Mutations in a minibinder against a DM2 domain-containing protein

The surface covered by the binder is made of helices and adjoining loops, and mixes hydrophobic, polar and charged side chains. It belongs to a DM2 domain-containing protein from Pentapetalae, of which the sequence here may be one domain.

Target sequence: MLQTRAEQSSQAKKSKLEDVSQNQSSDPSLLPVIISDALAKFFGTGAREMLQSEALGRVWEYIKINQLEDPLSSMVIHCDAKLQELLGCESISALGIQEMLVRHHLLKQ

Starting binder, 67 residues in three helices: SLRERAARFNMQVFYSMQAMYALDKGDREAYEQFMRKIRELAREMSERDVRHAYRVALRNFRRLMAQ

The two are predicted to dock like this:
């Protein structure tokens, strides 16, 4: 009996999307956007393409890690210096962040 | 079009993440606000895309919580 079933690609799921073929050619989750220079600088990356959901997730990760939410309302974000450089404002709503990123930093390919 | 479908999909991922985040913080008002947006947008999406958006949002949220 071969004891290799646990090492069959099932553990490699974390590497990223496994399927290099276009079996999902119309799948919206795989449609990348071009990130702005400012957003690439904010992430500290040379990459210019990213899934929009990944870009938004990384911005929200930053906000949570740095505790930028208003203590009385998670709908209100108080920007630190780094986020102000990206967004151009001192405070903004959660919906406003989404709008600013999509409008100015997640560019159509 | 794929562009319009992708825009709705990505907005659903965003709303779902915000609802999960609000729930985690116990912010019921924000949670209810985002849940309304999720339901409204879902009416314009296929069931497949709604499920995919939820799974993507959950993956991103779990990555956040692992910090």
């Amino acid at each position: 009996m071969l004891q290799t079933r646990a090492e069959q690609s099932s553990q490699a799921k974390k590497s990223k999307l496994e399927d290099v073929s276009q079996n999902q050619s119309s799948d919206p989750s795989l449609l990348p956007v071009i990130i702005s220079d400012a957003l690439a600088k904010f992430f500290g990356t040379g990459a210019r393409e990213m899934l929009q959901s990944e870009a938004l997730g990384r911005v929200w990760e930053y906000i949570k890690i740095n505790q930028l939410e208003d203590p009385l309302s998670s709908m209100v974000i108080h920007c630190d210096a780094k986020l102000q450089e990206l967004l151009g404002c001192e405070s903004i709503s959660a919906l406003g962040i989404q709008e600013m990123l999509v409008r100015h930093h997640l560019l159509k390919q | 079009s794929l562009r319009e479908r992708a825009a709705r999909f990505n907005m659903q991922v965003f709303y779902s993440m915000q609802a999960m985040y609000a729930l985690d913080k116990g912010d019921r008002e924000a949670y209810e606000q985002f849940m309304r947006k999720i339901r409204e947008l879902a009416r314009e999406m296929s069931e497949r895309d709604v499920r995919h958006a939820y799974r993507v949002a959950l993956r991103n949220f779990r990555r956040l919580m692992a910090q």

All structures and outcomes were computed, and none was measured in an experiment. Each design was made from, and compared with, the best one so far, called the working design. At first this was the starting binder, which had no reliably predicted position on the target. Mutations always refer to the binder.

1. p.Tyr21Ala + p.Gln33Glu underperformed in silico. The mutations removed an aromatic ring from helix 1 and added a negative charge to helix 2. Neither version had a dependable pose, so contacts could not explain the decline.

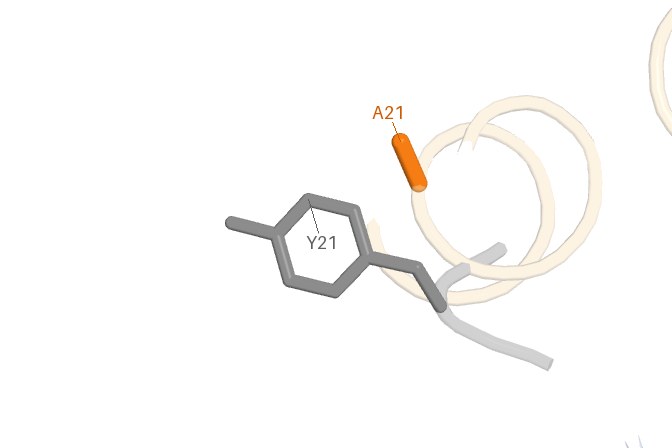
p.Tyr21Ala, with the old binder laid onto the new pose and no target residue near enough to draw; close-ups show old side chains in gray, new ones in orange and target residues in blue. Only one of the repeated predictions is pictured each time, with dashes for its possible hydrogen bonds; a bond that most other predictions lack is treated as absent in the text.

2. p.Arg3Gln + p.Asp49Trp was predicted to be harmful. Helix 1 lost a positive charge, and helix 3 traded an acid for a bulky ring. Placement remained uncertain, leaving the cause unknown.

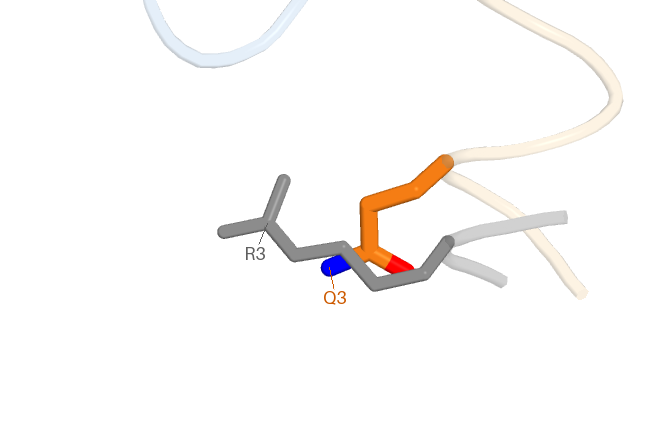
p.Arg3Gln, with the old binder laid onto the new pose and no target residue within drawing range.

3. p.Lys25Val underperformed in silico. A short, branched hydrophobic side chain replaced a flexible, charged one at the end of helix 1, again with no trustworthy contacts to interpret.

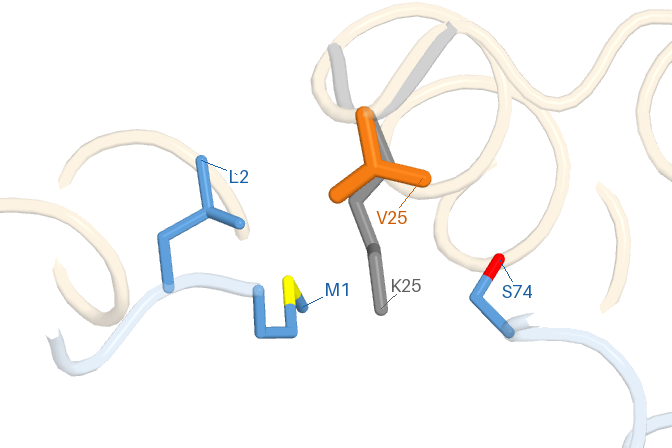
p.Lys25Val with target Met1, Leu2 and Ser74, the old binder laid onto the new pose.

4. p.Asn10Thr + p.Tyr15Ile outperformed the starting binder by a wide margin in silico. A well-defined pose emerged, with Thr10 against target Gln52, Ser53 and Leu56, and Ile15 against target Leu95. Both helix 1 positions had become more aliphatic, which plausibly suited those leucines, although their contributions could not be separated. This became the working design.

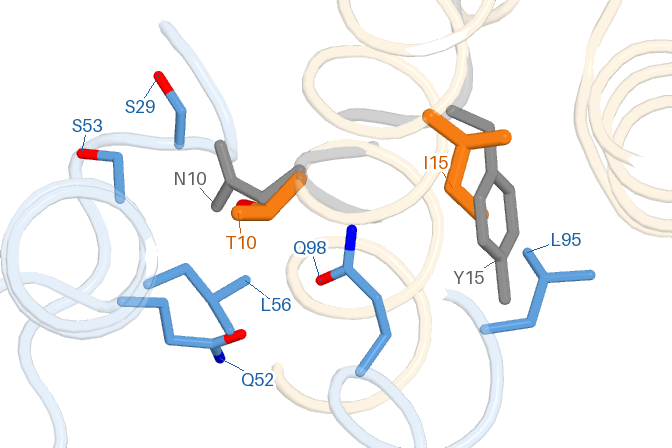
p.Asn10Thr + p.Tyr15Ile with target Ser29, Gln52, Ser53, Leu56, Leu95 and Gln98, the old binder laid onto the new pose.

5. p.Phe34Met + p.Arg51Asp was predicted to be very harmful. Phe34 in helix 2 had rested on target Met75, Ala94 and Leu95, whereas Arg51 in helix 3 had no consistent partner. The pose became uncertain, perhaps because methionine covered that hydrophobic patch less well, or because the charge reversal disturbed the binder itself.

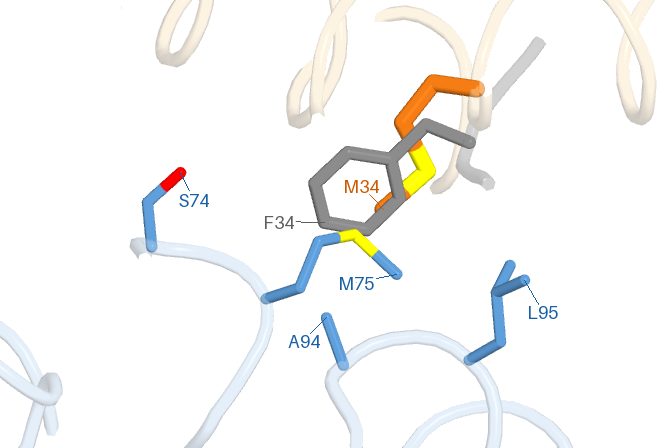
p.Phe34Met with target Ser74, Met75, Ala94 and Leu95.

6. p.Thr10His + p.Asn60Arg strongly outperformed the working design in silico. His10 kept threonine's contacts with target Gln52 and Ser53, traded Leu56 for Ser29 and Leu51, and hydrogen-bonded to Ser53 and the backbone of Pro28 and Ser29. Its ring, able to donate and accept hydrogen bonds, seemed well matched to this polar site. In helix 3, Arg60 also bonded to target Ser53, where asparagine had made no lasting contact. Binder Met11 gained target Leu56 and Gln98, the backbone of binder Ala7 bonded to target Gln52, and binder Ile15 left target Leu95. Both mutations were carried forward, with the credit undivided.

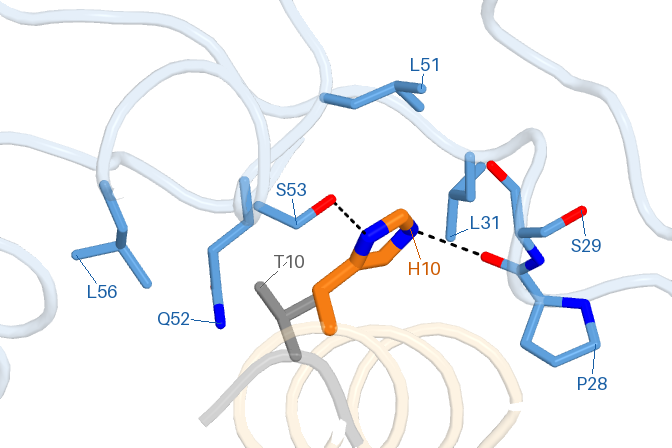
p.Thr10His with target Pro28, Ser29, Leu31, Leu51, Gln52, Ser53 and Leu56.

7. p.Leu2Pro + p.Lys25Arg underperformed badly in silico. At opposite ends of helix 1, Leu2 had only grazed target Ser25 and Leu31, and Lys25 target Glu69. Such light contacts hardly explained why the pose became unreliable, though proline may have altered the start of the helix.

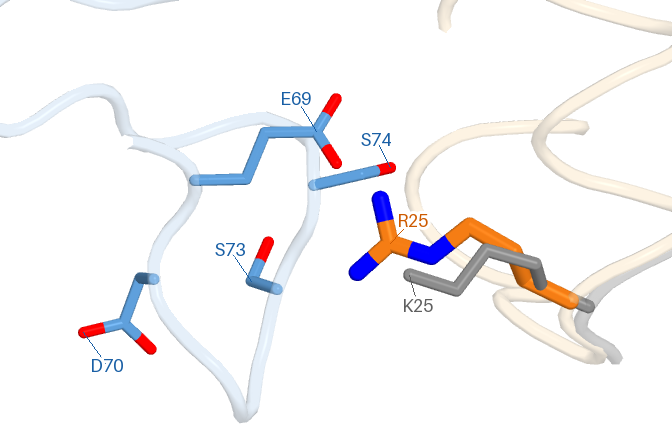
p.Lys25Arg with target Glu69, Asp70, Ser73 and Ser74, the variant laid onto the earlier pose.

8. For p.Phe14Leu + p.Arg60Lys, the prediction was severe harm. Phe14, midway along helix 1, had lain against target Leu56, Gly57, Trp60 and Gln98, while Arg60 had bonded to target Ser53. Both substitutions were conservative, yet no convincing pose survived, and either could have been responsible.

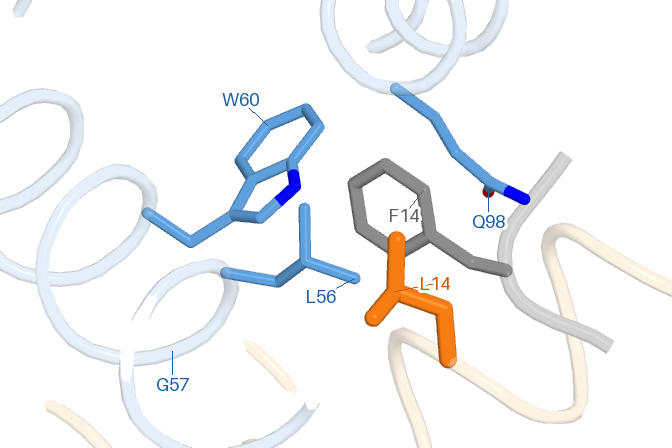
p.Phe14Leu with target Leu56, Gly57, Trp60 and Gln98.

9. p.Phe14Tyr was also predicted to be very harmful. One added hydroxyl was enough to leave the binder without a clear placement. The largely hydrophobic site by target Leu56 and Trp60 probably lacked the room, or a hydrogen-bond partner, for it.

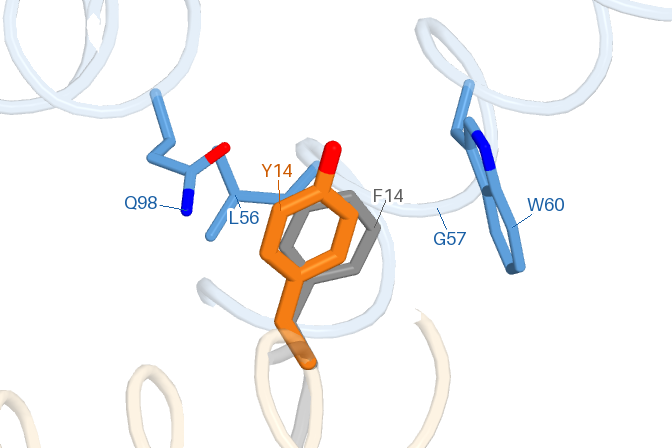
p.Phe14Tyr with target Leu56, Gly57, Trp60 and Gln98, the variant laid onto the earlier pose.

10. p.Gln18Met was predicted to be very helpful. Gln18 in helix 1 had touched target Trp60 and hydrogen-bonded to Gln98; methionine kept only the Trp60 contact. A flexible, nonpolar side chain apparently suited the indole ring well enough to outweigh the lost bond. Elsewhere, binder Tyr21 gained packing and a hydrogen bond with target Glu69, and binder Leu2 reached target Pro28. Binder Ala7, Met11 and Phe14 lost their links to target Gln52, Leu56 and Gly57, respectively. Met18 joined the working design.

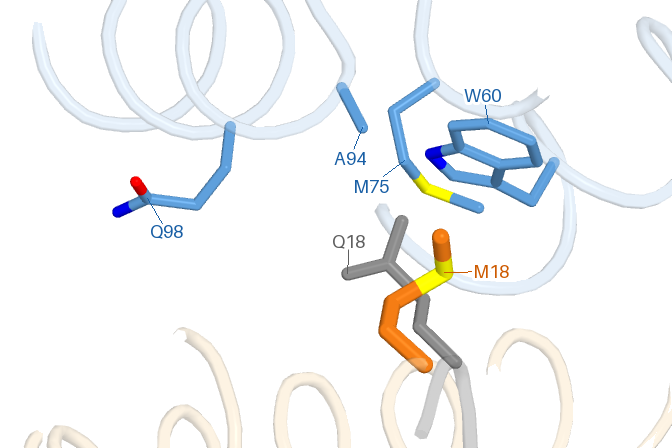
p.Gln18Met with target Trp60, Met75, Ala94 and Gln98.

11. p.Phe14Leu, this time alone, underperformed heavily in silico. Phenylalanine had packed against target Leu56, Trp60 and Gln98, and with leucine the pose was no longer credible. Together with the tyrosine result, this suggested that the site needed a flat, wholly nonpolar ring.

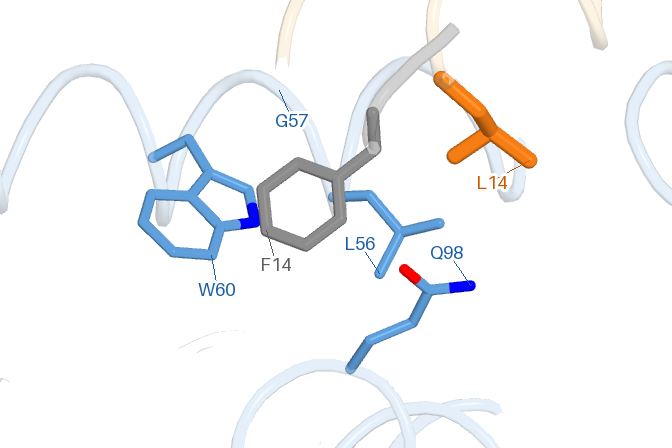
p.Phe14Leu with target Leu56, Gly57, Trp60 and Gln98.

12. p.Ala6Ser + p.Arg63Lys was predicted to be harmful. Ser6 in helix 1 retained alanine's contacts with target Pro28 and Leu31 and added a hydrogen bond to the Pro28 backbone. In helix 3, Lys63 still touched target Glu61 but lacked arginine's salt bridges to Glu54 and Glu61, as well as its proximity to the like-charged Arg58. Binder His10 also lost its bonds to target Ser29 and Ser53 and its contact with Leu51. These losses may have outweighed the new bond.

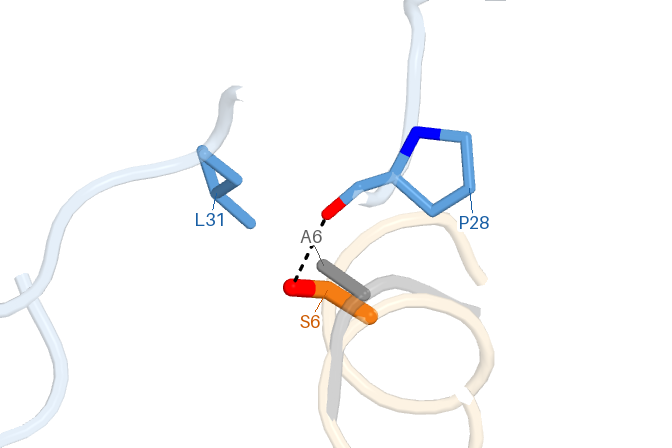
p.Ala6Ser with target Pro28 and Leu31.

13. p.Ala6Met fell far short in silico, underperforming the working design. Alanine's methyl group had sat against target Pro28 and Leu31, and methionine gave no dependable pose. The long side chain probably did not fit where helix 1 ran so close to the target.

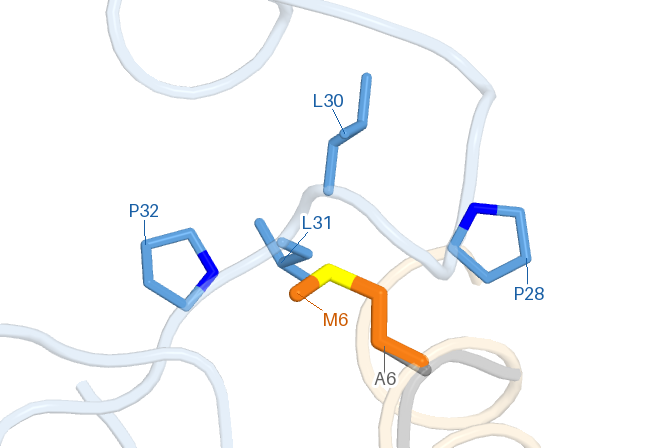
p.Ala6Met with target Pro28, Leu30, Leu31 and Pro32, the variant laid onto the earlier pose.

14. p.Phe9Tyr + p.Arg60His was predicted to be harmless, but brought no gain and was not kept. Tyr9 in helix 1 covered target Pro28 and Ser29 as phenylalanine had. Arg60 had by then formed salt bridges with target Glu54 and Glu61 and touched Gly57; histidine merely packed against Glu54. Those bridges seemed dispensable, unless compensated by Tyr9 or by binder Arg63 no longer lying near target Arg58.

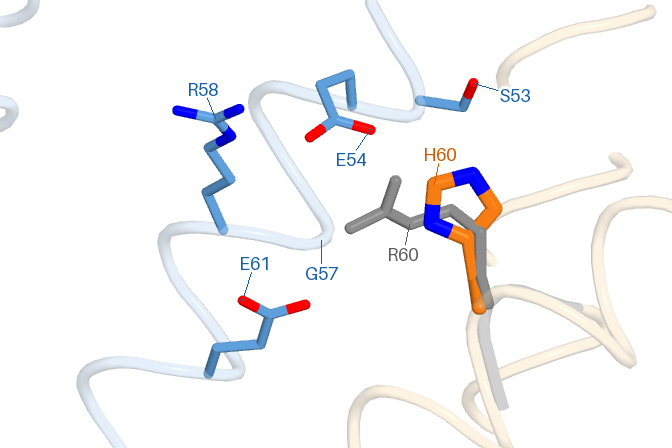
p.Arg60His with target Ser53, Glu54, Gly57, Arg58 and Glu61.

15. p.Tyr21Asn + p.Ala22Met was predicted to do great harm. Late in helix 1, Tyr21 had spanned target Trp60, Lys64, Glu69 and Met75 and hydrogen-bonded to Glu69, while Ala22 only brushed Met75. The pose became doubtful. Asparagine was probably too short to replace the ring and its hydroxyl, though crowding by Met22 was also possible.

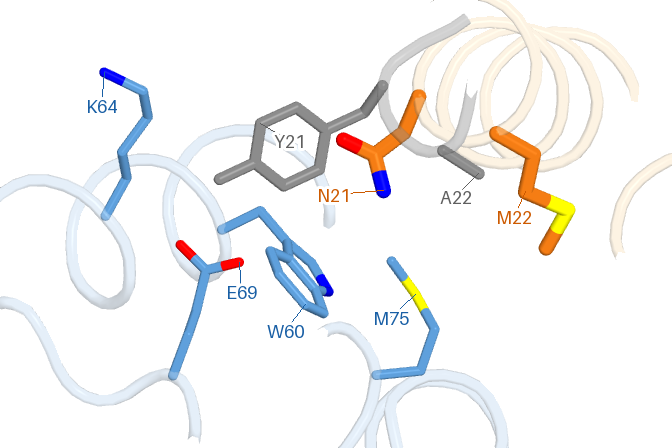
p.Tyr21Asn + p.Ala22Met with target Trp60, Lys64, Glu69 and Met75, the variant laid onto the earlier pose.

16. p.Lys37Arg + p.Gln67His was neutral in silico and was not adopted. Arg37 in helix 2 just reached target Leu95 and Gln98, where lysine had no regular partner. At the C-terminus, histidine met target Glu61 and Ile65 as glutamine had, consistent with a tolerant edge of the interface.

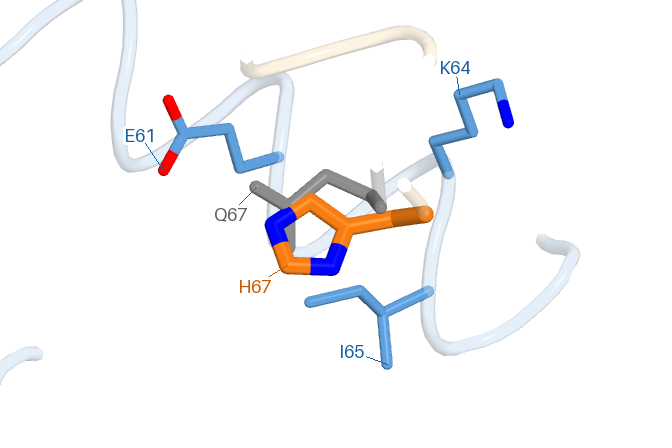
p.Gln67His with target Glu61, Lys64 and Ile65.

17. p.Phe9Val + p.His10Gln greatly underperformed in silico. Val9 kept target Ser29 but lost Pro28. Gln10 bonded to target Ser53 and touched Gln52, but gave up Leu51 and histidine's backbone bonds to Pro28 and Ser29. Binder Leu2 also left target Ser26, and binder Arg60 lost its bridge to target Glu61. New hydrogen bonds from binder Asp27 and Arg60, to target Ser74 and Ser53 respectively, did not compensate. Both mutations reduced contact around target Pro28, a likely cause of the drop.

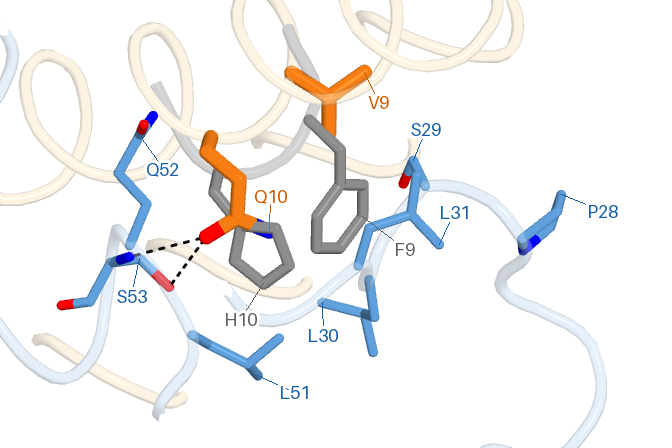
p.Phe9Val + p.His10Gln with target Pro28, Ser29, Leu30, Leu31, Leu51, Gln52 and Ser53.

18. p.Phe14Val + p.Leu64His was predicted to be highly harmful, and no firm pose remained. Valine was presumably too small for phenylalanine's site among target Leu56, Trp60 and Gln98, in line with the leucine result. Replacing Leu64 in helix 3, which had leaned on target Glu61 and Lys64, may have contributed.

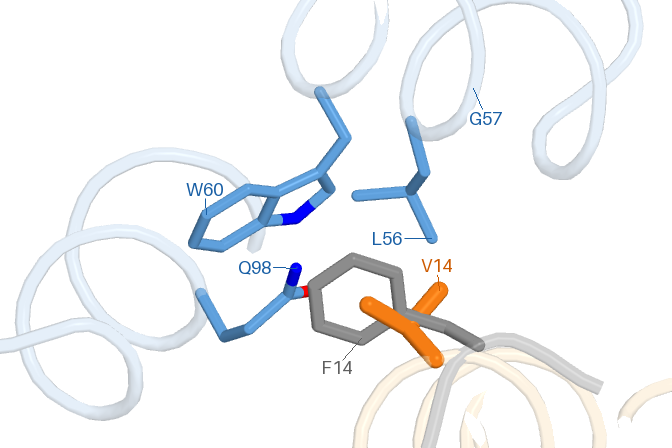
p.Phe14Val with target Leu56, Gly57, Trp60 and Gln98.

19. p.Leu2Ile was predicted to be harmless, without an advantage that warranted keeping it. Isoleucine retained target Ser26 and Leu31 but lost Pro28. Binder Arg3 gained target Leu31, while binder Lys25 lost its packing on target Ser74. Either aliphatic isomer appeared adequate here.

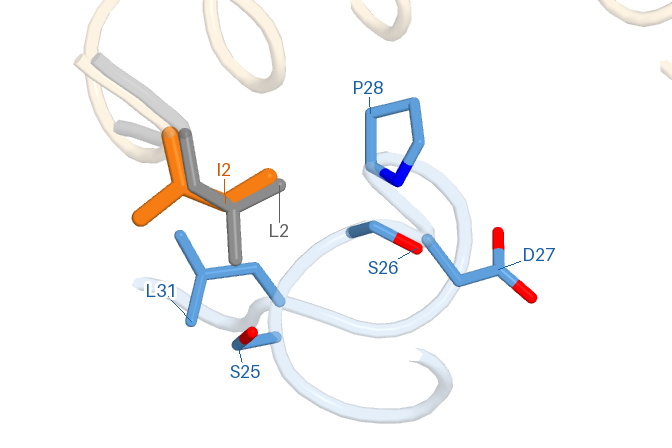
p.Leu2Ile with target Ser25, Ser26, Asp27, Pro28 and Leu31.

The best overall was design 10, carrying p.Asn10His + p.Tyr15Ile + p.Gln18Met + p.Asn60Arg. It far outperformed the starting binder in silico and had a confidently predicted interface.

Final sequence: SLRERAARFHMQVFISMMAMYALDKGDREAYEQFMRKIRELAREMSERDVRHAYRVALRRFRRLMAQ

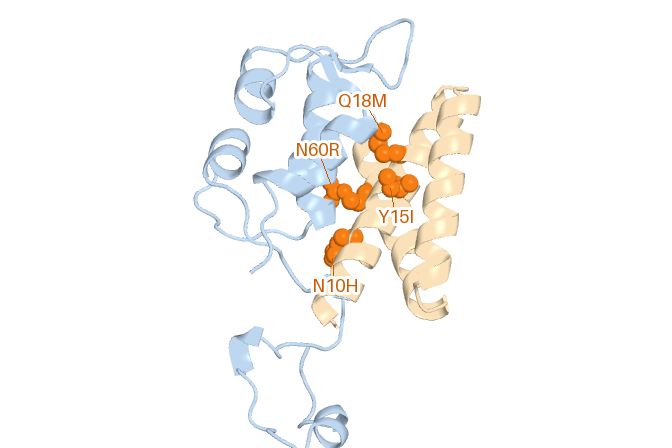
The final complex, with the target in pale blue, the binder in pale orange and side chains that differ from the start as orange spheres.

The predictions favored an interface carried mainly by binder helix 1. Around target Trp60, they called for phenylalanine at binder position 14 and methionine rather than glutamine at 18, the best-isolated findings. With less certainty, they favored tyrosine at 21, reaching target Glu69. By target Pro28 and Ser29, the preferred binder residues were a small alanine at 6, an aromatic ring at 9 and a histidine at 10 that also bonded to target Ser53.

On evidence from paired mutations, binder Phe34 was worth keeping against target Met75 and Leu95, as was binder Arg63 against target Glu54 and Glu61. Binder positions 2, 37, 60 and 67 accepted at least one alternative. The predictions argued against bulk at binder position 6, a hydroxyl or an aliphatic replacement at 14, and, more tentatively, shorter side chains at 9 and 21.